The target was a CSD domain-containing protein from Chondromyces.

Target sequence: MATGTVFYFSKDKGMGVIKQDGDDAQVRVLAADIEEPETKHLITGQKVEFEVSAGAEALRALNVRVV

Starting nanobody, numbered sequentially along the chain: QVQLQESGGGLVQAGGSLRLSCAASERSDDIEAMGWFRQGPGKEREFAAAINLSDGSTYYADSVKGRFTISRDNDKNTVYLQMNSLKPDDTAVYYCAALYVYRRGGSGKYTLEVYWGQGTQVTVSS

Backbone model:
């Protein structure tokens, strides 16, 4: 379980970046991995909880929830 | 490699104003968003403000809303943070951040990279 703040999310591209708490590397988020039932996007400044997975090219946030 | 240069920090009395600047070393066409995070003594780095460089939309943390204004220049590689009505709690190192979005060739996919500045100290005395 990790926490962070959304730096930016592009609705048009269906992807964004979360600044993970504790000065860890930036974490990519995809719309498909957002657990909100009605909304598949995030808003800059939202605090989120997520799981970190090592992707092929970058860290990914999975099961992302706004807190 | 992208470099971000912050400026404008300093010492100011409570109620005062400062204007921060952050310039990115690479062309603005790839920059999707820029913004500021801040880290106060003994605290985690927290979001302060951001701007979408495509449509100009702005975003603020509740703690600075109404007092801070983020803006950009016409070439989209420099952003400014106007900080008014400063409080001692605003004392922090302010870090500029830029989100670059690169189109991967042929695939229609994107690579996202975030770059950070070295930080500029803002100190607000009571």

Every structure and binding outcome described here was predicted by computation, and none was measured.

## Candidate 1: T111S and L112F

With T111S and L112F in CDR3, the first candidate scored above the starting design and became the incumbent. Neither threonine nor serine at 111 held a steady contact. Leu112 had rested on the target's Met15, Gly16 and Val17, whereas Phe112 exchanged Gly16 for Tyr8, which the binder's Ala33 no longer touched. An aromatic ring plausibly suited this largely nonpolar strand surface, but the pair did not isolate its effect.

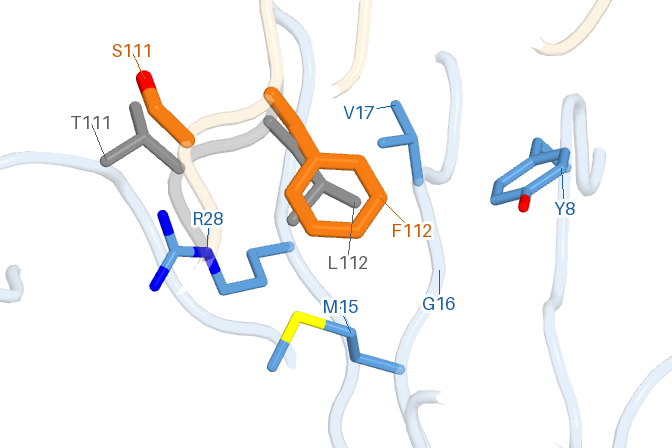
L112F and T111S are shown near the target's Tyr8, Met15, Val17 and Arg28, with old side chains in gray, new ones in orange and target residues in blue. Here and below, any dashes link polar atoms that lie close in one sampled model; only those that persist from model to model count as bonds in the text.

## Candidate 2: V114I

The CDR3 substitution V114I was expected to give a stronger binder and was carried forward. Valine had packed against the target's Phe7 and Gln26, with a backbone hydrogen bond to the latter. Isoleucine kept these contacts and also reached Val17. Its extra carbon probably filled the hydrophobic space more completely, a benefit that survived the close approach of the binder's Arg104 to the target's like-charged Arg28.

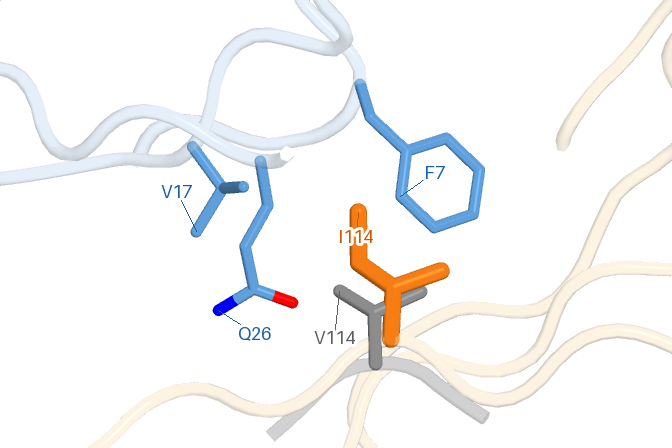
V114I is shown with the target's Phe7, Val17 and Gln26.

## Candidate 3: Y110E

Y110E, also in CDR3, scored level with the incumbent and was not retained. Tyrosine had lain against the target's Lys13 and Met15. Glutamate gave up Met15 but added a salt bridge to Lys13, so the charge pairing may have roughly repaid the lost packing.

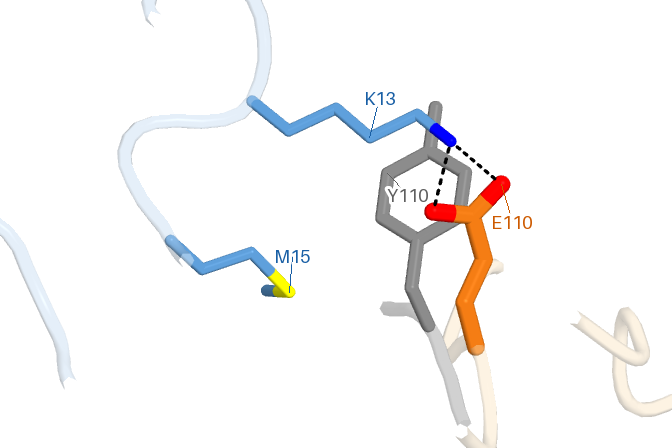
Y110E is shown with the target's Lys13 and Met15.

## Candidate 4: Y59E and S111W

Combining Y59E in CDR2 with S111W in CDR3 gave a candidate expected to bind more weakly, and it was dropped. Glu59 touched the same target loop residues as tyrosine had, Ile43 and Thr44. Ser111 had only grazed the target's Arg28, while tryptophan packed against Glu57. Placing a charge against nonpolar Ile43 may have been costly, although the bulky tryptophan could also have been responsible.

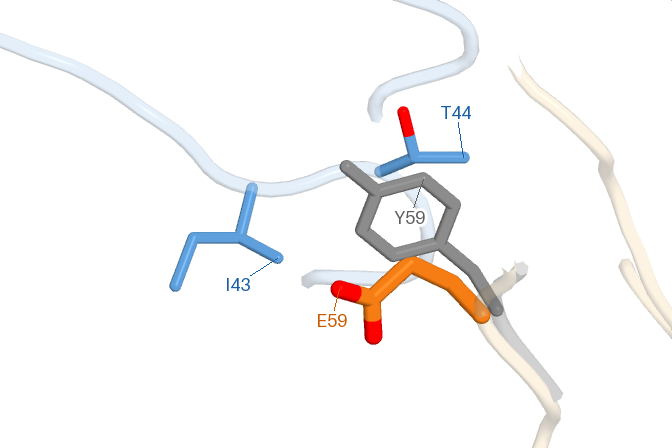
Y59E is shown with the target's Ile43 and Thr44.

## Candidate 5: S111L and F112L

The CDR3 pair S111L and F112L left the predicted binding about unchanged, so the incumbent stood. Like serine, Leu111 scarcely met the target's Arg28. Leu112 preserved the packing on the target's Tyr8 and Met15 and the backbone hydrogen bond to Gln26, but touched Gly16 instead of Val17. In this setting, position 112 evidently did not require a ring.

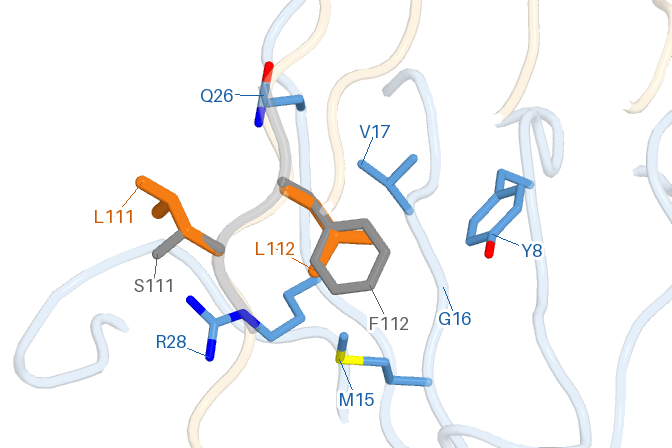
F112L and S111L are shown with target residues including Tyr8, Met15, Val17 and Arg28.

## Candidate 6: R104K and S111M

A candidate carrying R104K and S111M in CDR3 scored about the same as the incumbent and was set aside. Lysine maintained arginine's salt bridge to the target's Glu57 without crowding the positive Arg28, and Met111 gained packing on Glu57. Both changes looked chemically reasonable, yet together they brought no clear gain.

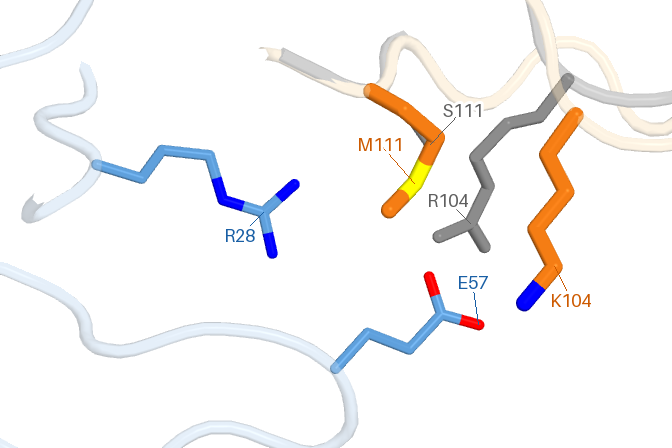
R104K and S111M are shown with the target's Arg28 and Glu57.

## Candidate 7: F112I and I114V

F112I together with I114V scored below the incumbent and was discarded. In CDR3, Ile112 still touched the target's Met15 and Val17 but lost Tyr8, while Val114 kept only its packing on Gln26, losing Phe7 and Val17. The backbone hydrogen bonds from both positions to Gln26 disappeared. Shrinking the two side chains probably loosened the loop's hold on the strands, consistent with isoleucine's earlier advantage at 114.

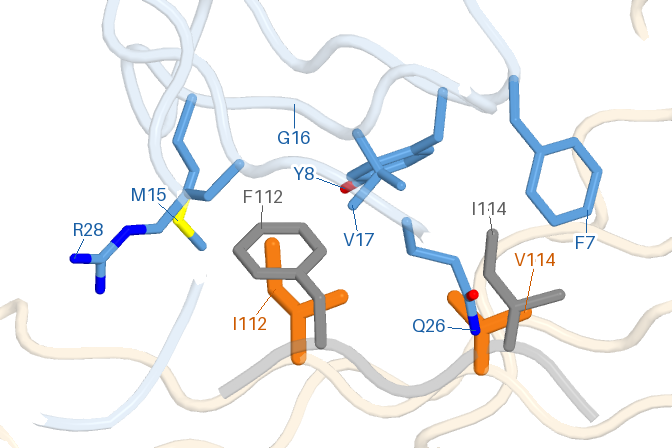
F112I and I114V are shown with target residues including Phe7, Tyr8, Met15, Val17 and Gln26.

## Candidate 8: L99A and V101L

The CDR3 substitutions L99A and V101L were expected to make a stronger binder, and both entered the incumbent. Ala99 retained leucine's contacts with the target's Phe7 and Tyr8 but not Val17, and Leu101 packed on Lys13 as valine had. Elsewhere, the binder's Ala33, Arg45 and Phe112 gained contacts with the target's Tyr8, Lys19 and Ser10, respectively, though Phe112 lost its backbone bond to Gln26. A smaller residue at 99 may have let the surfaces settle together, but neither substitution was tested alone.

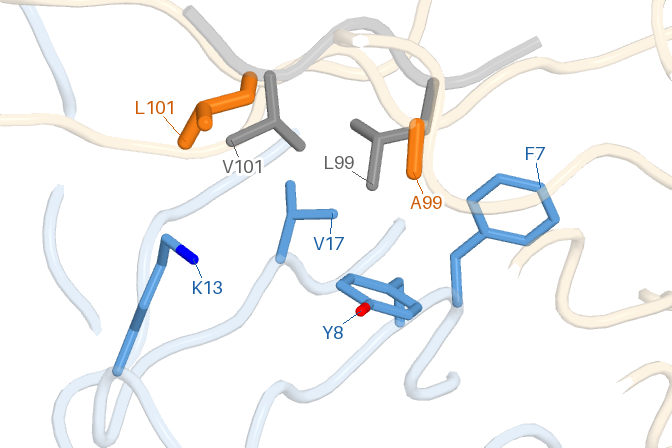
L99A and V101L are shown with the target's Phe7, Tyr8, Lys13 and Val17.

## Candidate 9: E32K

Reversing a CDR1 charge with E32K made little difference to the predicted binding, and Glu32 stayed. Glutamate had both packed against the target's Tyr8 and hydrogen-bonded to it, whereas lysine only packed. The hydrogen bond therefore appeared dispensable.

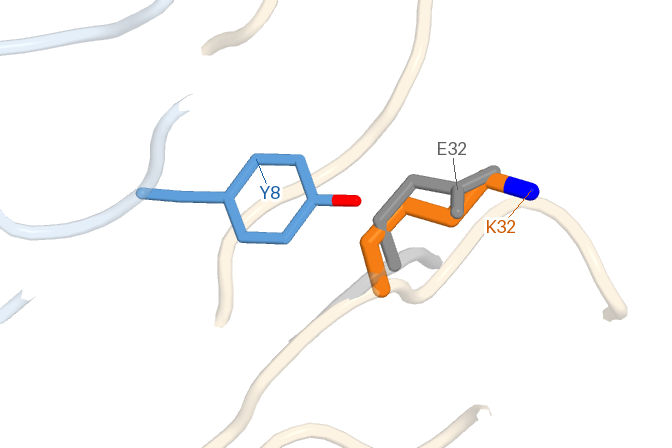
E32K is shown with the target's Tyr8.

## Candidate 10: Y110F and I114T

With Y110F and I114T in CDR3, the design scored below the incumbent and went no further. Phe110 stayed against the target's Lys13 but left Met15. Thr114 touched Phe7 and hydrogen-bonded to Gln26, yet lacked isoleucine's packing on Val17, Lys19 and Gln26. The binder's Phe112 also lost Val17, while gaining a backbone bond to the target's Arg28. Since losing Met15 from position 110 had been tolerated before, the small, polar threonine was the likelier cause.

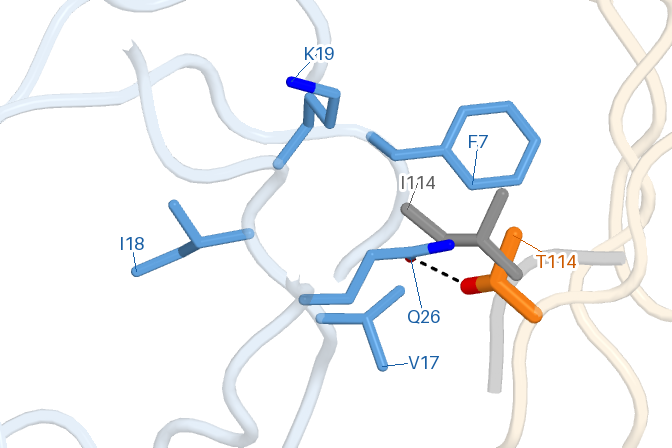
I114T is shown with the target's Phe7, Val17, Ile18, Lys19 and Gln26.

## Candidate 11: A97V and I114V

A much weaker binder was expected from A97V and I114V, at the two ends of CDR3, and neither was kept. Val97 touched the target's Phe7 just as alanine had. Val114 held on to Val17 and Gln26 but lost Phe7, Lys19 and the backbone bond, and the binder's Ala99 came away from the target's Tyr8. Valine was already known to score lower at 114, and a branched residue at 97 may have compounded the loss by crowding Phe7.

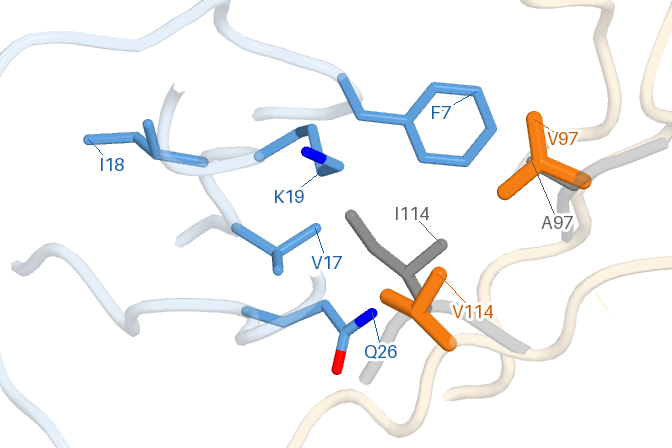
I114V and A97V are shown with the target's Phe7, Val17, Ile18, Lys19 and Gln26.

## Candidate 12: F112M and E113S

F112M with E113S scored on a par with the incumbent, which remained in place. Met112 covered the target's Tyr8, Met15 and Val17, exchanging Ser10 and Lys13 for Gly16 and a backbone bond to Arg28. Ser113 also hydrogen-bonded to Arg28, where glutamate had merely brushed Gln26. A flexible hydrophobic chain seemed able to stand in for the ring, while the new polar contacts in CDR3 gave no net advantage.

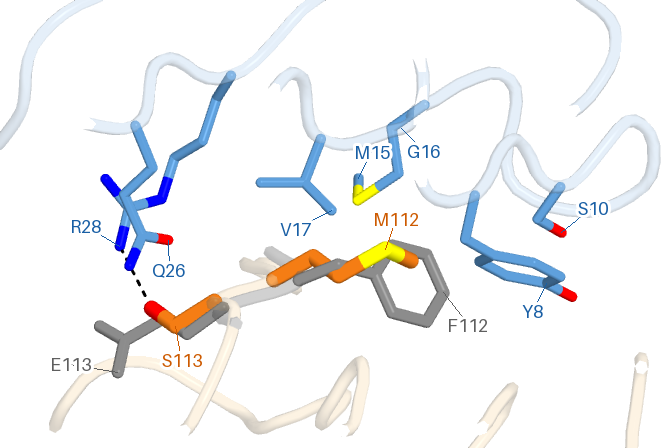
F112M and E113S are shown with target residues including Tyr8, Met15, Val17 and Arg28.

## Candidate 13: Y100Q and Y110E

Pairing Y100Q with Y110E in CDR3 produced a candidate that scored above the incumbent and replaced it. Position 100 had no steady target contact before or after. Glu110 traded tyrosine's packing on the target's Lys13 and Met15 for a salt bridge to Lys13. Because Y110E alone had been neutral in an earlier background, the gain may have depended on Gln100 or on the intervening substitutions at 99 and 101. The contacts did not settle the matter.

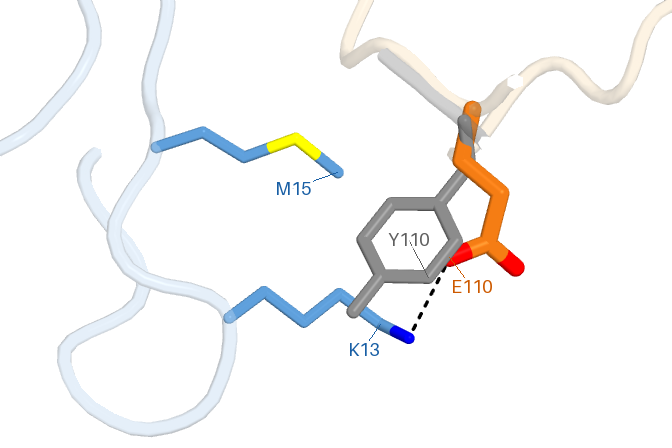
Y110E is shown with the target's Lys13 and Met15.

## Candidate 14: A50W

A50W in CDR2 scored far below the incumbent and was rejected. Alanine had hardly reached the target's Phe7 and Thr44, and tryptophan packed on both. However, the binder's framework residues Phe37 and Phe47 lost their respective contacts with the target's Lys19 and Thr5. The large indole probably acted as a wedge, making contacts of its own at the expense of the surrounding fit.

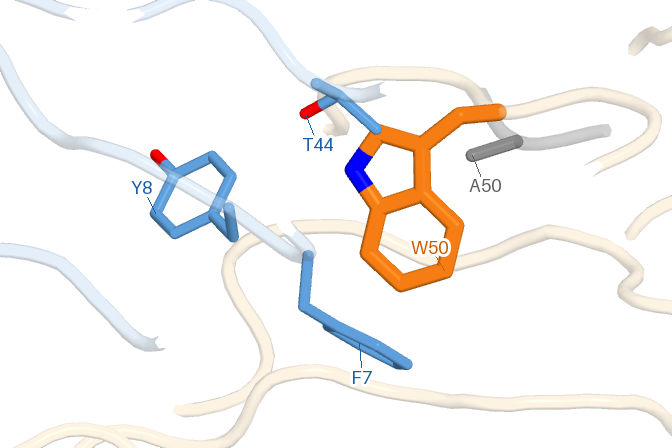
A50W is shown with the target's Phe7, Tyr8 and Thr44.

## Candidate 15: E110Q and E113N

E110Q and E113N were expected to leave binding much as it was, and they were not adopted. In CDR3, Gln110 replaced the salt bridge to the target's Lys13 with a hydrogen bond and packed on Met15. Asn113 hydrogen-bonded to Arg28, which glutamate had not done. Neutral polar groups apparently served about as well as the two negative charges.

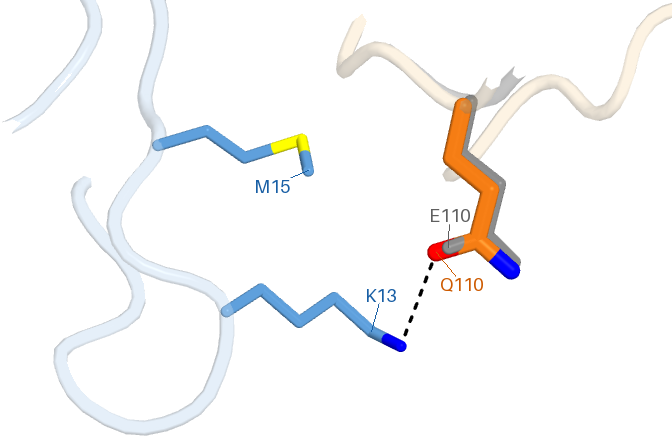
E110Q is shown with the target's Lys13 and Met15.

## Candidate 16: N52K and F112Y

The candidate with N52K in CDR2 and F112Y in CDR3 roughly matched the incumbent without displacing it. Lys52 packed against the target's Tyr8, which asparagine had only skimmed. Tyr112 reproduced phenylalanine's contacts with the target's Tyr8, Ser10, Lys13, Met15 and Val17, suggesting that the ring did the work and the hydroxyl was simply accommodated.

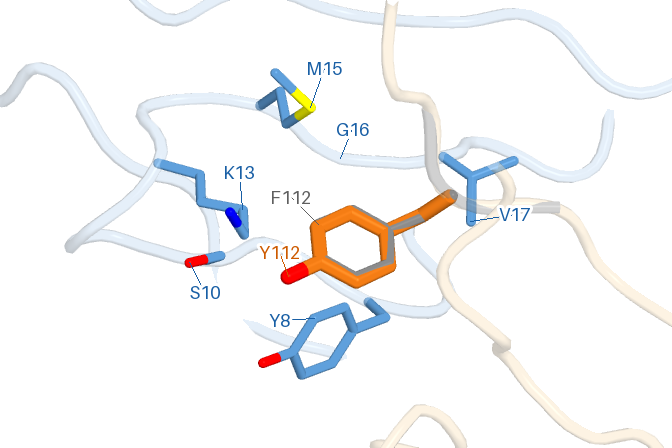
F112Y is shown with target residues including Tyr8, Ser10, Lys13, Met15 and Val17.

## Candidate 17: Y59F and R104F

Y59F in CDR2 and R104F in CDR3 together scored alongside the incumbent and were not carried forward. Phe59 preserved tyrosine's packing on the target's Ile43 and Thr44. Phe104 still lay against Glu57 but could not form arginine's salt bridge. Neither the hydroxyl nor that ion pair appeared essential.

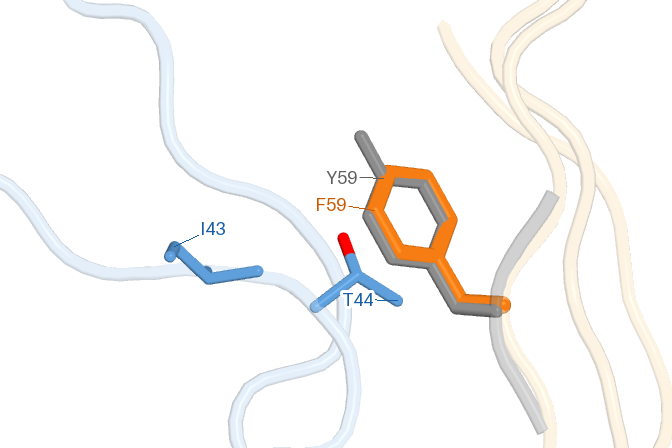
Y59F is shown with the target's Ile43 and Thr44.

## Candidate 18: E113Q and I114R

With E113Q and I114R in CDR3, a weaker binder was expected, and the incumbent was kept. Gln113 gained a hydrogen bond to the target's Gln26. Arg114 retained the contacts with Phe7 and Gln26 and hydrogen-bonded to the target backbone at Ile18, Asp24 and Ala25. It lost Val17 and Lys19, however, and the binder's Phe112 also left Val17. The new bonds probably could not repay the lost hydrophobic packing and the cost of placing a charge there.

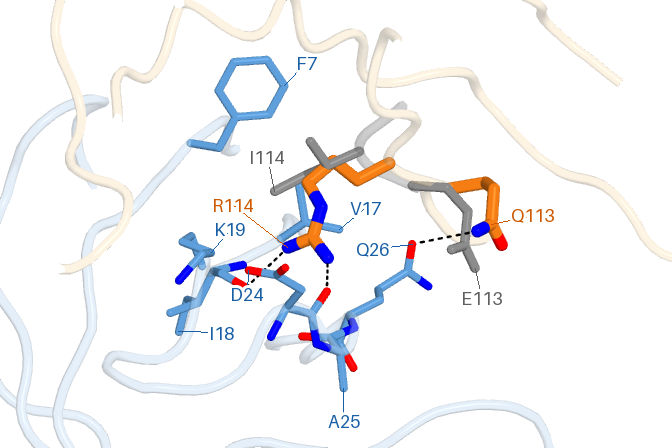
I114R and E113Q are shown with target residues including Phe7, Val17, Ile18, Asp24, Ala25 and Gln26.

## What the predictions favored

Candidate 13 was the best design overall and scored far above the start, with a confidently predicted interface. It carried L99A, Y100Q, V101L, Y110E, T111S, L112F and V114I, all in CDR3.

Final sequence: QVQLQESGGGLVQAGGSLRLSCAASERSDDIEAMGWFRQGPGKEREFAAAINLSDGSTYYADSVKGRFTISRDNDKNTVYLQMNSLKPDDTAVYYCAAAQLYRRGGSGKESFEIYWGQGTQVTVSS

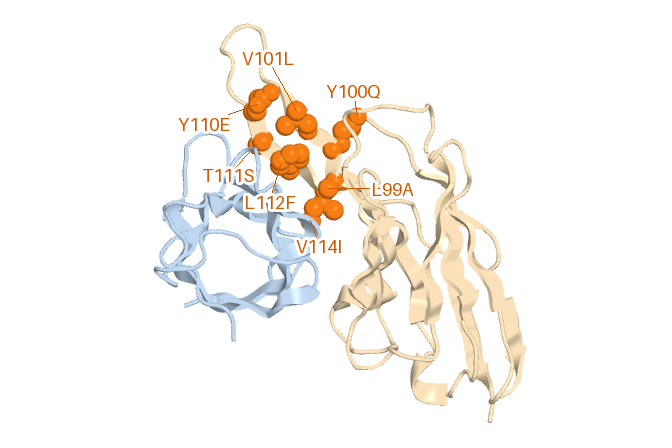
The final complex is shown with the target in pale blue, the binder in pale orange and the side chains that differ from the start as orange spheres.

The predictions favored close hydrophobic coverage of the target's Phe7, Tyr8, Met15 and Val17. The clearest preference was for isoleucine at binder position 114, as every candidate that replaced it with valine, threonine or arginine scored lower. Position 112 accepted phenylalanine, tyrosine, methionine or leucine, all of which reached Tyr8 and Met15. Alanine suited positions 50 and 97 near the target's Phe7, as did Ala99 in company with Leu101.

Around this center, an aromatic residue at binder position 59 covered the target's Ile43 and Thr44, while the framework residues Phe37, Phe47 and Trp116, never varied, supplied further packing. Glutamate or glutamine at 110 could partner the target's Lys13, and binder positions 32, 52, 104 and 113 tolerated varied chemistry.

The predictions argued against bulk at 50, a smaller or polar side chain at 114 and, less certainly, branching at 97 or a charge at 59. Above all, they disfavored giving up the snug nonpolar fit on the target's strands in exchange for extra hydrogen bonds.